# A nanobody against the anti-sigma F factor antagonist

The starting design was a 113-residue nanobody that set all three CDR loops against a largely helical face of its target, the anti-sigma F factor antagonist. None of the binders described here was made or assayed; their structures and binding outcomes were all computed.

Target sequence: MVNYSLEHKNLYIEFMCSELDHHVANEIREEIDNLLSVNQVKNVVFNFENINFMDSSGIGVIIGRYKKISNEGGRVSVINISSRVKKIFDLSGLNKIIGIYDTYEEALSSL

Starting nanobody: QVQLQESGGGLVQPGGSLRLSCAASGTLFDIYALGWYRQAPGKERELVASIVGSDVTDYAESVEGRFTISRDNVKNTLYLQMNSLKPEDTAMYYCRDFDDGSWGQGTQVTVSS

The predicted pose of the binder on its target:
Amino acid sequence: MVNYSLEHKNLYIEFMCSELDHHVANEIREEIDNLLSVNQVKNVVFNFENINFMDSSGIGVIIGRYKKISNEGGRVSVINISSRVKKIFDLSGLNKIIGIYDTYEEALSSL
Amino acid sequence: QVQLQESGGGLVQPGGSLRLSCAASGTLFDIYALGWYRQAPGKERELVASIVGSDVTDYAESVEGRFTISRDNVKNTLYLQMNSLKPEDTAMYYCRDFDDGSWGQGTQVTVSS
């Protein structure tokens, strides 16, 4: 459900689904949590390139991982977010706690 | 993880009101995204209402204007105020923690004349 890479405790995650919703949320949550449990991860960057919709279940996946990372002093960022999904992000209040950037390089510079 | 327990269901006449509660057990309640689902006999569970943070809410079209989701973080409780109830609202109602995906056990709401 996700592609990932890990470099210097920065976990890059690309969602391979088009909708981050209740159909996929449980599996994606489990995949990411497993990656966090078996690796030393400080920061997470989510690539939303493929995501064109997100519901409350999807928001929960993002927030749940934000809490885990933030508790250990790390940061969570999002890149490649569409204007439609950014509207969902902003209405849900996620923009107050998660950095939104245009590129991976910009997200890394903010870490 | 967090255990969820619904209450407040029951039998009510059409046009009546009920307030459902969902209590979280055991630990500090810091769940960011929460929701209420319902499942009528022979149907799939459907999202009824959701709340993100303190006040970002969304509702199913069928309940908008009649139901209100809210939360009290001091009491670790999620609420669903259901007004102007209709027979079509008859279902088992579940709360859900979207952060970790946990479900409550459900509380039955029956609306009949």

Residues are numbered sequentially along each chain, not by an antibody scheme. In CDR1, D30 made a backbone hydrogen bond to target K67, while Y32 lay against target I63 and hydrogen-bonded to the backbone of target S92. In CDR2, S50 hydrogen-bonded to target S56, and V52 and V56 together covered target I59, L91 and S92. In CDR3, R96 hydrogen-bonded to target N26 near target R29, F98 rested on target S56 and S57, and D99 formed a salt bridge with target K67.

Round 1. Changing I to V at position 31 and G to R at position 101 seemed to diminish predicted affinity. I31 had only grazed target K67, and G101 target N26 and R29. The variant could not be placed reliably, so repulsion between the new arginine and target R29 was only a guess. The starting design remained the parent sequence, the one on which further changes were made.

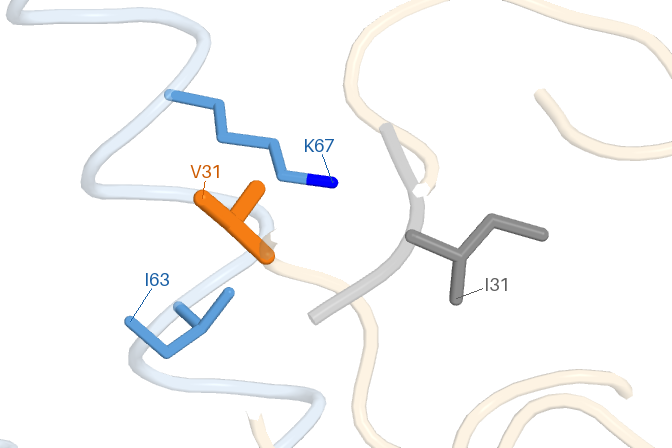
I to V at position 31, overlaid on the earlier pose near target I63 and K67, with the old side chain gray, the new one orange and target residues blue. These views use one predicted model apiece and draw its polar contacts as dashes; the text follows the consensus of the predictions, so the two can differ.

Round 2. Carrying I to Y at position 31 and F to Y at position 98, the nanobody was predicted to be a weaker binder than the parent sequence. F98 had lain on target S56 and S57, its backbone bonded to target R29. Both changes added bulk, but without a dependable pose neither could be singled out, and both were dropped.

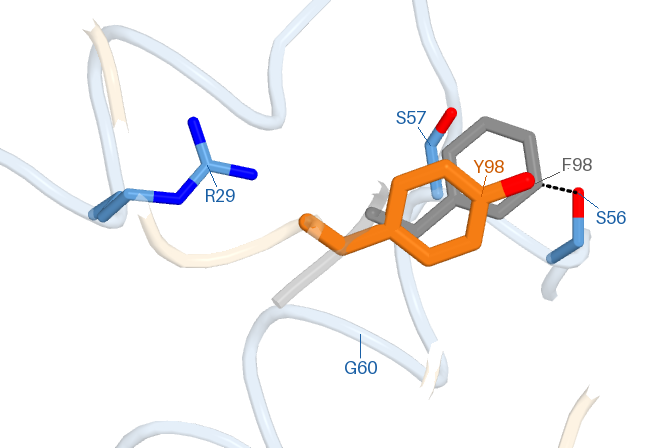
F to Y at position 98, with target R29, S56, S57 and G60.

Round 3. Once changed from R to Q at position 96, the binder was expected to hold the target more strongly. Glutamine kept the hydrogen bond to target N26 while removing a positive charge beside target R29, which probably relieved repulsion. Binder framework residue L47 also came to rest on target H22. This became the parent sequence.

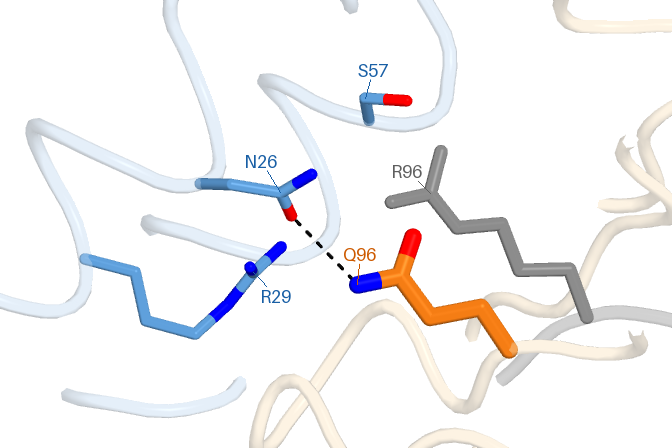
R to Q at position 96, with target N26, R29 and S57.

Round 4. The pairing of D to P at position 30 and G to D at position 101 was flagged in the modelling as probably far looser than the parent sequence. No trustworthy pose emerged. Proline may have distorted the backbone that bonded to target K67, or the spot beside target R29 may have needed glycine's flexibility. Neither change was kept.

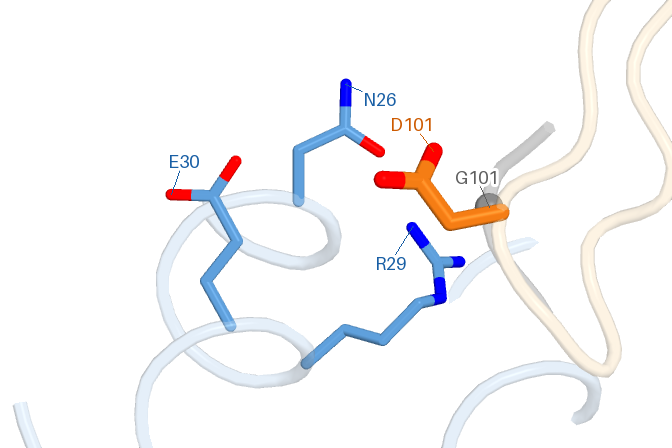
G to D at position 101, with target N26, R29 and E30.

Round 5. With A to Y at position 33 and D to S at position 99, the modelled interaction was undermined. A33 had skimmed target S56 and G60, whereas Y33 reached target I59 and I63. However, binder Y32 lost those same contacts, suggesting that one ring displaced the other. S99 kept a backbone bond to target R65 but gave up aspartate's packing on target I63 and salt bridge to target K67, and binder D30 also let go of that lysine. The parent sequence stood.

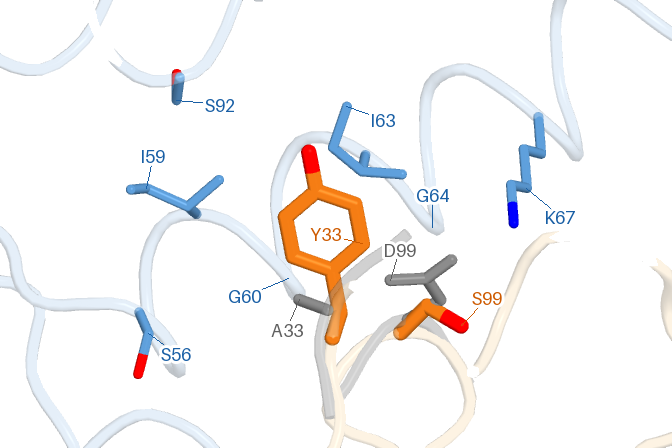
A to Y at position 33 and D to S at position 99, with target I59, G60, I63 and K67.

Round 6. Changing Y to D at position 32 and Q to R at position 96 appeared to cut predicted affinity sharply. The variant had no reliable placement and was discarded. Plausibly, a carboxylate was a poor substitute for a ring on hydrophobic target I59 and I63, and arginine revived the repulsion with target R29.

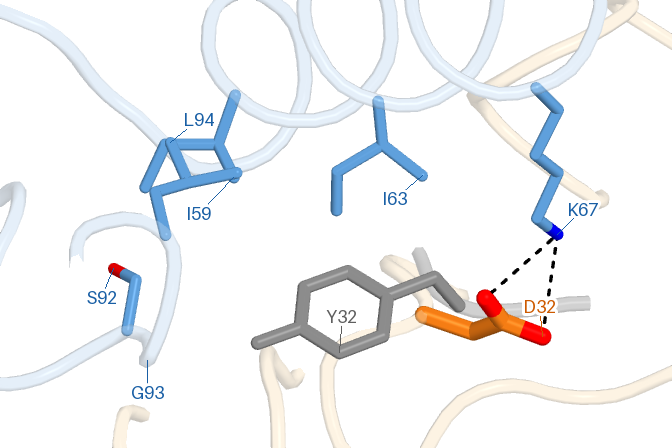
Y to D at position 32, with target I59, I63 and S92.

Round 7. Carrying V to N at position 56, the nanobody was predicted to bind about as well as the parent sequence. Valine by now only brushed target L91, and asparagine was similarly marginal against target L91 and S92, so there was probably little to gain or lose. Valine stayed.

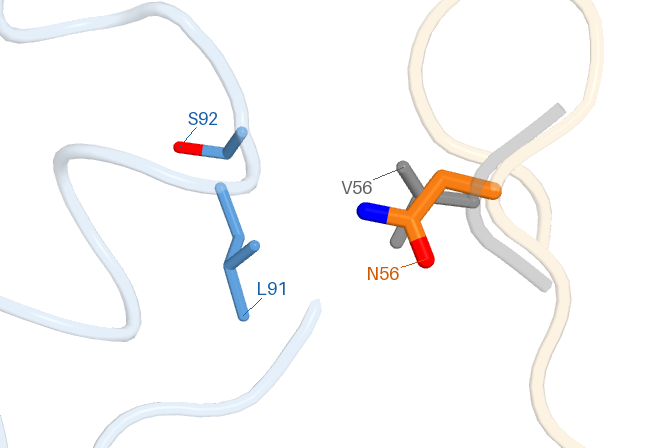
V to N at binder position 56, with target L91 and S92.

Round 8. Changed from F to E at position 98 and from D to E at position 100, the binder was expected to bind far more strongly. E98 preserved the backbone bond to target R29 and the packing on target S56 and S57, and added hydrogen bonds to target S56 and the backbone of target S57, which a phenyl ring cannot offer. D100 had hardly reached target R29 and R65, while the longer E100 formed a salt bridge with target K68. Either change could have driven the gain, which came although binder Q96 lost its bond to target N26. Both entered the parent sequence.

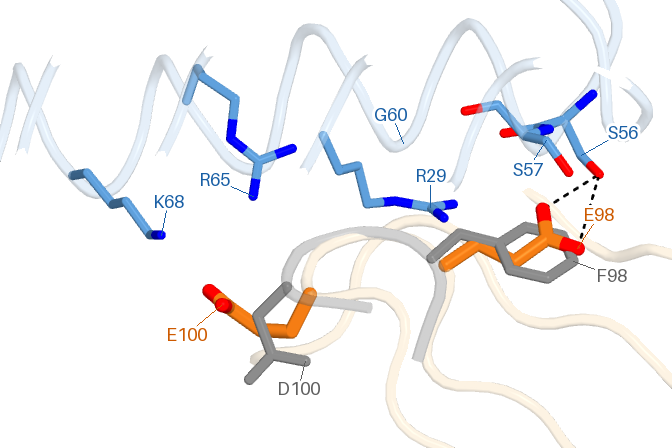
F to E at position 98 and D to E at position 100, with target R29, S56, S57, R65 and K68.

Round 9. A to I at position 33 was flagged as probably much looser in the model than the parent sequence. Alanine had sat lightly against target S56 and G60, and the isoleucine variant found no convincing pose. A branched side chain may simply not have fitted so near the target helix. Alanine was retained.

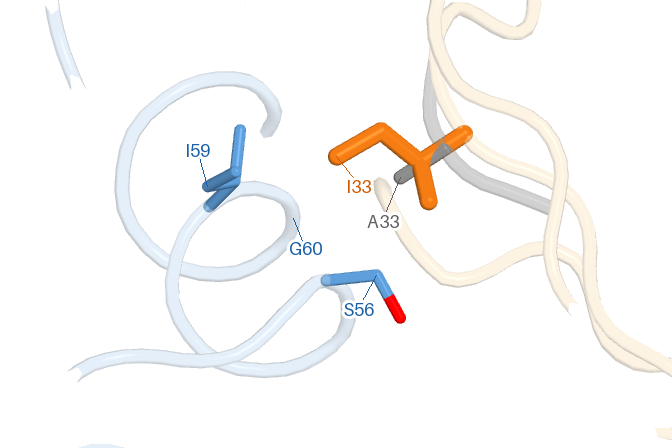
A to I at position 33, with target S56, I59 and G60.

Round 10. Through Y to T at position 32 and E to V at position 100, the computed interaction was weakened. Threonine still touched target I63 and gained a hydrogen bond to target K67, but lost target I59 and the bond to target S92. Valine could not keep the salt bridge to target K68. Either set of losses could have mattered, and the pair was set aside.

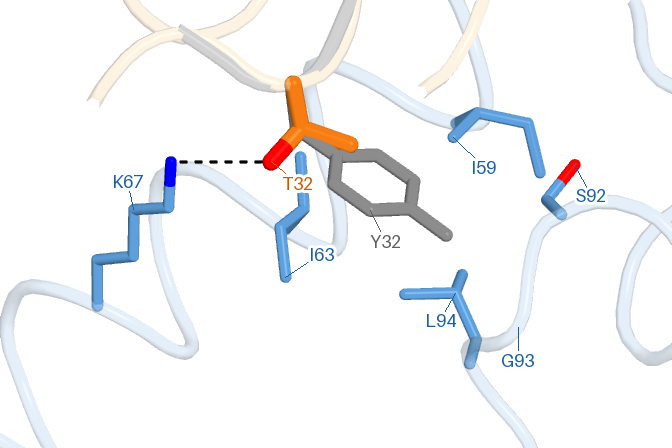
Y to T at position 32, with target I59, I63, K67 and S92.

Round 11. D to S at position 99, this time alone, seemed to diminish predicted affinity greatly. The backbone bond to target R65 survived, but the salt bridge to target K67 and the packing on target I63 did not. Binder Y32, E98 and E100 also lost contacts, to target I59, the S57 backbone and K68 respectively, suggesting that the aspartate steadied the wider interface. It stayed in place.

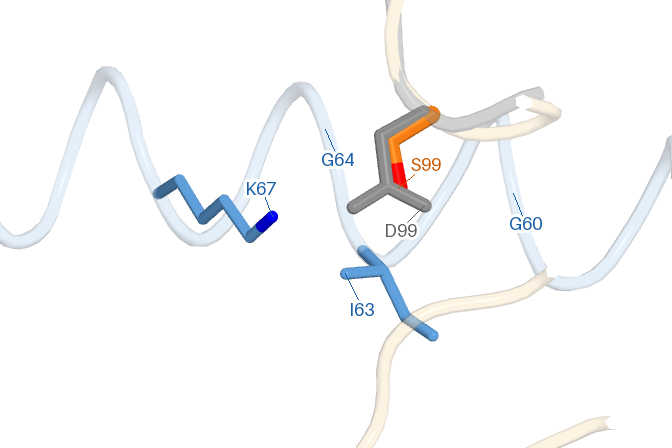
D to S at position 99, with target G60, I63, G64 and K67.

Round 12. Carrying D to T at position 55 and Q to R at position 96, the nanobody was modelled as a weaker binder than the parent sequence. Binder position 55 made no lasting contact in either form. Arginine bonded to target N26, which glutamine now only grazed, but again put like charge beside target R29. Meanwhile E98 lost its hydrogen bonds to target S56 and S57, and E100 its bridge to target K68. Arginine was thus the likelier cause; neither change went forward.

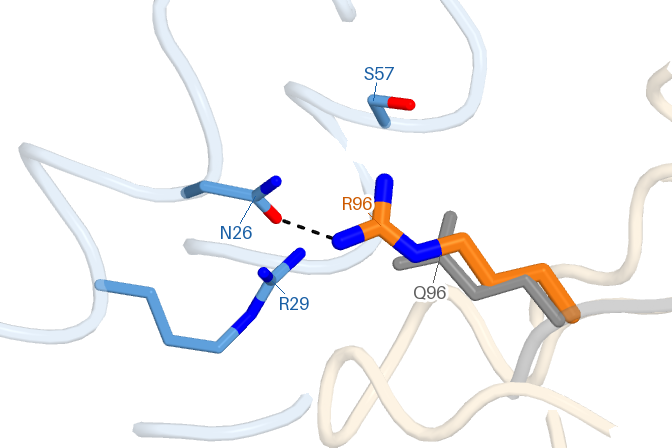
Q to R at position 96, with target N26, R29 and S57.

Round 13. Changed from Y to F at position 32 and from S to E at position 54, the binder was predicted to bind more strongly. Phenylalanine gave up the hydrogen bond to target S92 but packed against target I97 as well as I59 and I63, so a wholly nonpolar ring may have suited this patch better. Binder Q96 regained its bond to target N26, while binder Y37 lost one to target S57. Binder position 54 had no stable contact before or after, although a longer-range charge effect could not be excluded. Both changes joined the parent sequence.

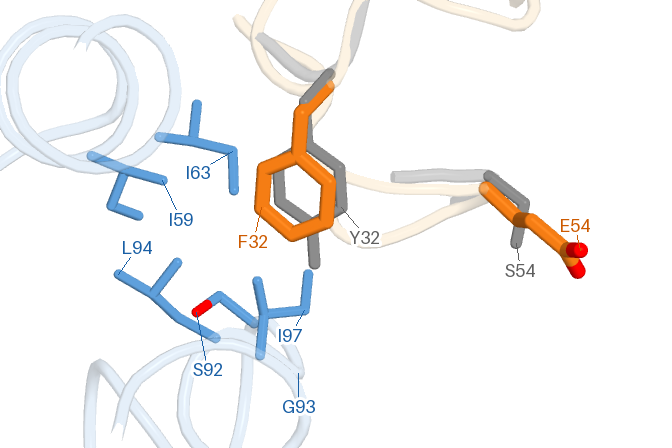
Y to F at position 32 and S to E at position 54, with target I59, I63, S92 and I97.

Round 14. V to T at position 52 with D to E at position 99 was flagged by the calculation as probably far looser than the parent sequence. T52 held target S56 and I59 but lost target S92. E99 kept the salt bridge to target K67 and spread over target G60, I63 and G64, while binder E98 traded its bond to the backbone of target S57 for another to the same residue. These contacts did not explain so large a drop. The pair was rejected.

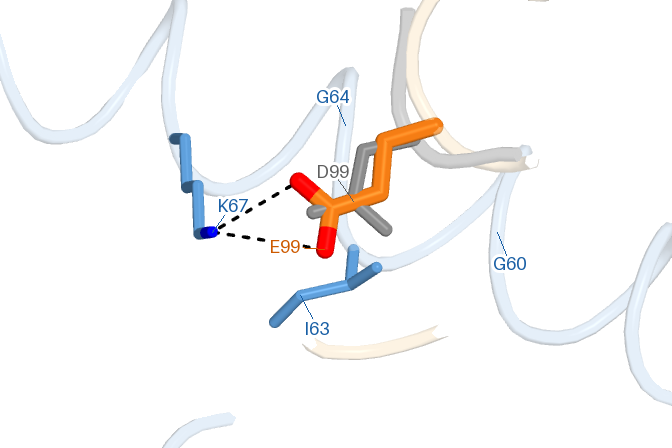
D to E at position 99, with target G60, I63, G64 and K67.

Round 15. With V to N at position 52 and E to Q at position 98, the predicted interaction was badly undermined. There was no credible pose to inspect. Asparagine may have been too polar against target I59, and neutral glutamine a poorer partner for target S56 and S57. The parent sequence was unchanged.

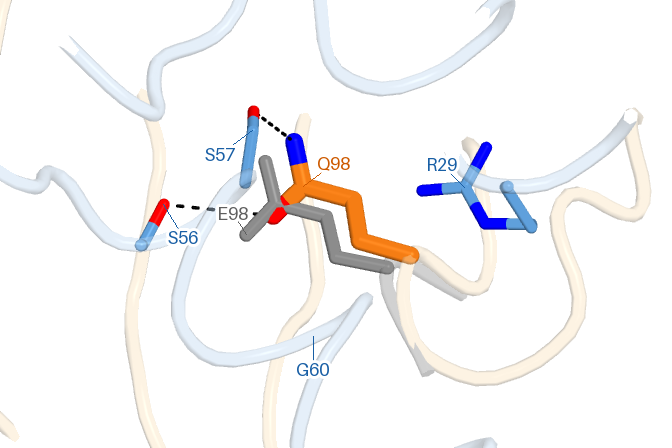
E to Q at position 98, with target R29, S56, S57 and G60.

Round 16. Changing E to R at position 98 and D to R at position 99 seemed to reduce computed affinity severely. The variant could not be positioned with confidence and was dropped. Reversing both charges presumably sacrificed the bonds to target S56 and S57 and turned attraction to target K67 into repulsion.

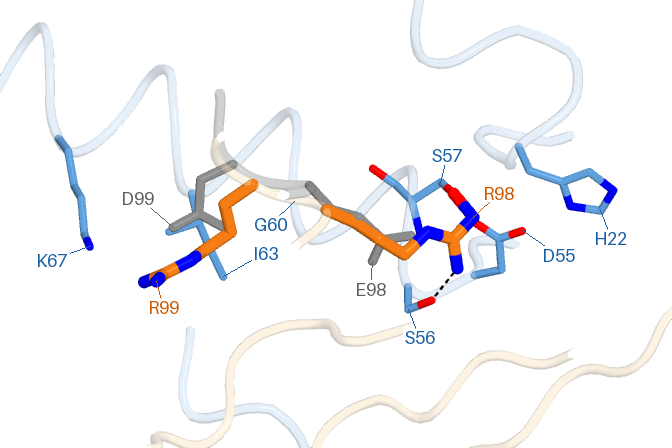
E to R at position 98 and D to R at position 99, with target D55, S56, S57, I63 and K67.

The best design came from round 13 and was predicted to bind far better than the start. It carried F32, E54, Q96, E98 and E100, and its interface was modelled with confidence.

Final nanobody: QVQLQESGGGLVQPGGSLRLSCAASGTLFDIFALGWYRQAPGKERELVASIVGEDVTDYAESVEGRFTISRDNVKNTLYLQMNSLKPEDTAMYYCQDEDEGSWGQGTQVTVSS

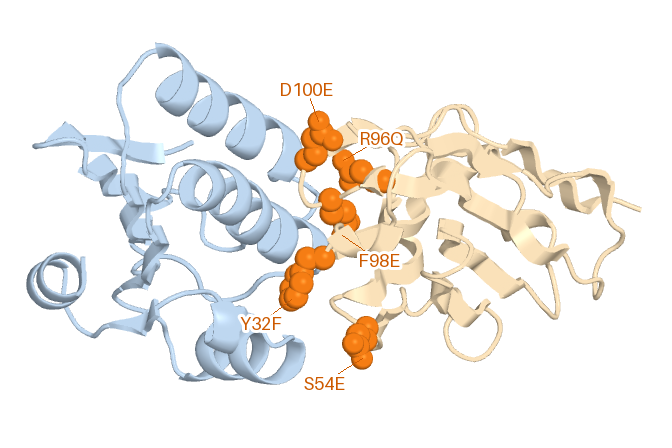
The final complex, with the target pale blue, the binder pale orange and side chains that differ from the start as orange spheres.

Overall, the predictions favored an aromatic ring at binder position 32, best as phenylalanine over target I59, I63 and I97, with valine at 52 and a small alanine at 33. In CDR3 they favored neutral glutamine at 96 beside target N26, glutamate at 98 on target S56 and S57, and aspartate at 99 against target K67. Glutamate at 100 may have helped, though its bridge to target K68 was not among the final model's main contacts. Binder D30 bonded through its backbone to target K67, and framework Y37 and L47 rested on target H22, while binder position 56 tolerated asparagine. The predictions argued against arginine at the CDR3 positions tried, which faced a surface bearing target R29, R65 and K67. They also disfavored bulk at 33, serine at 99 and, on the evidence of paired changes only, small polar residues at 32 or 52.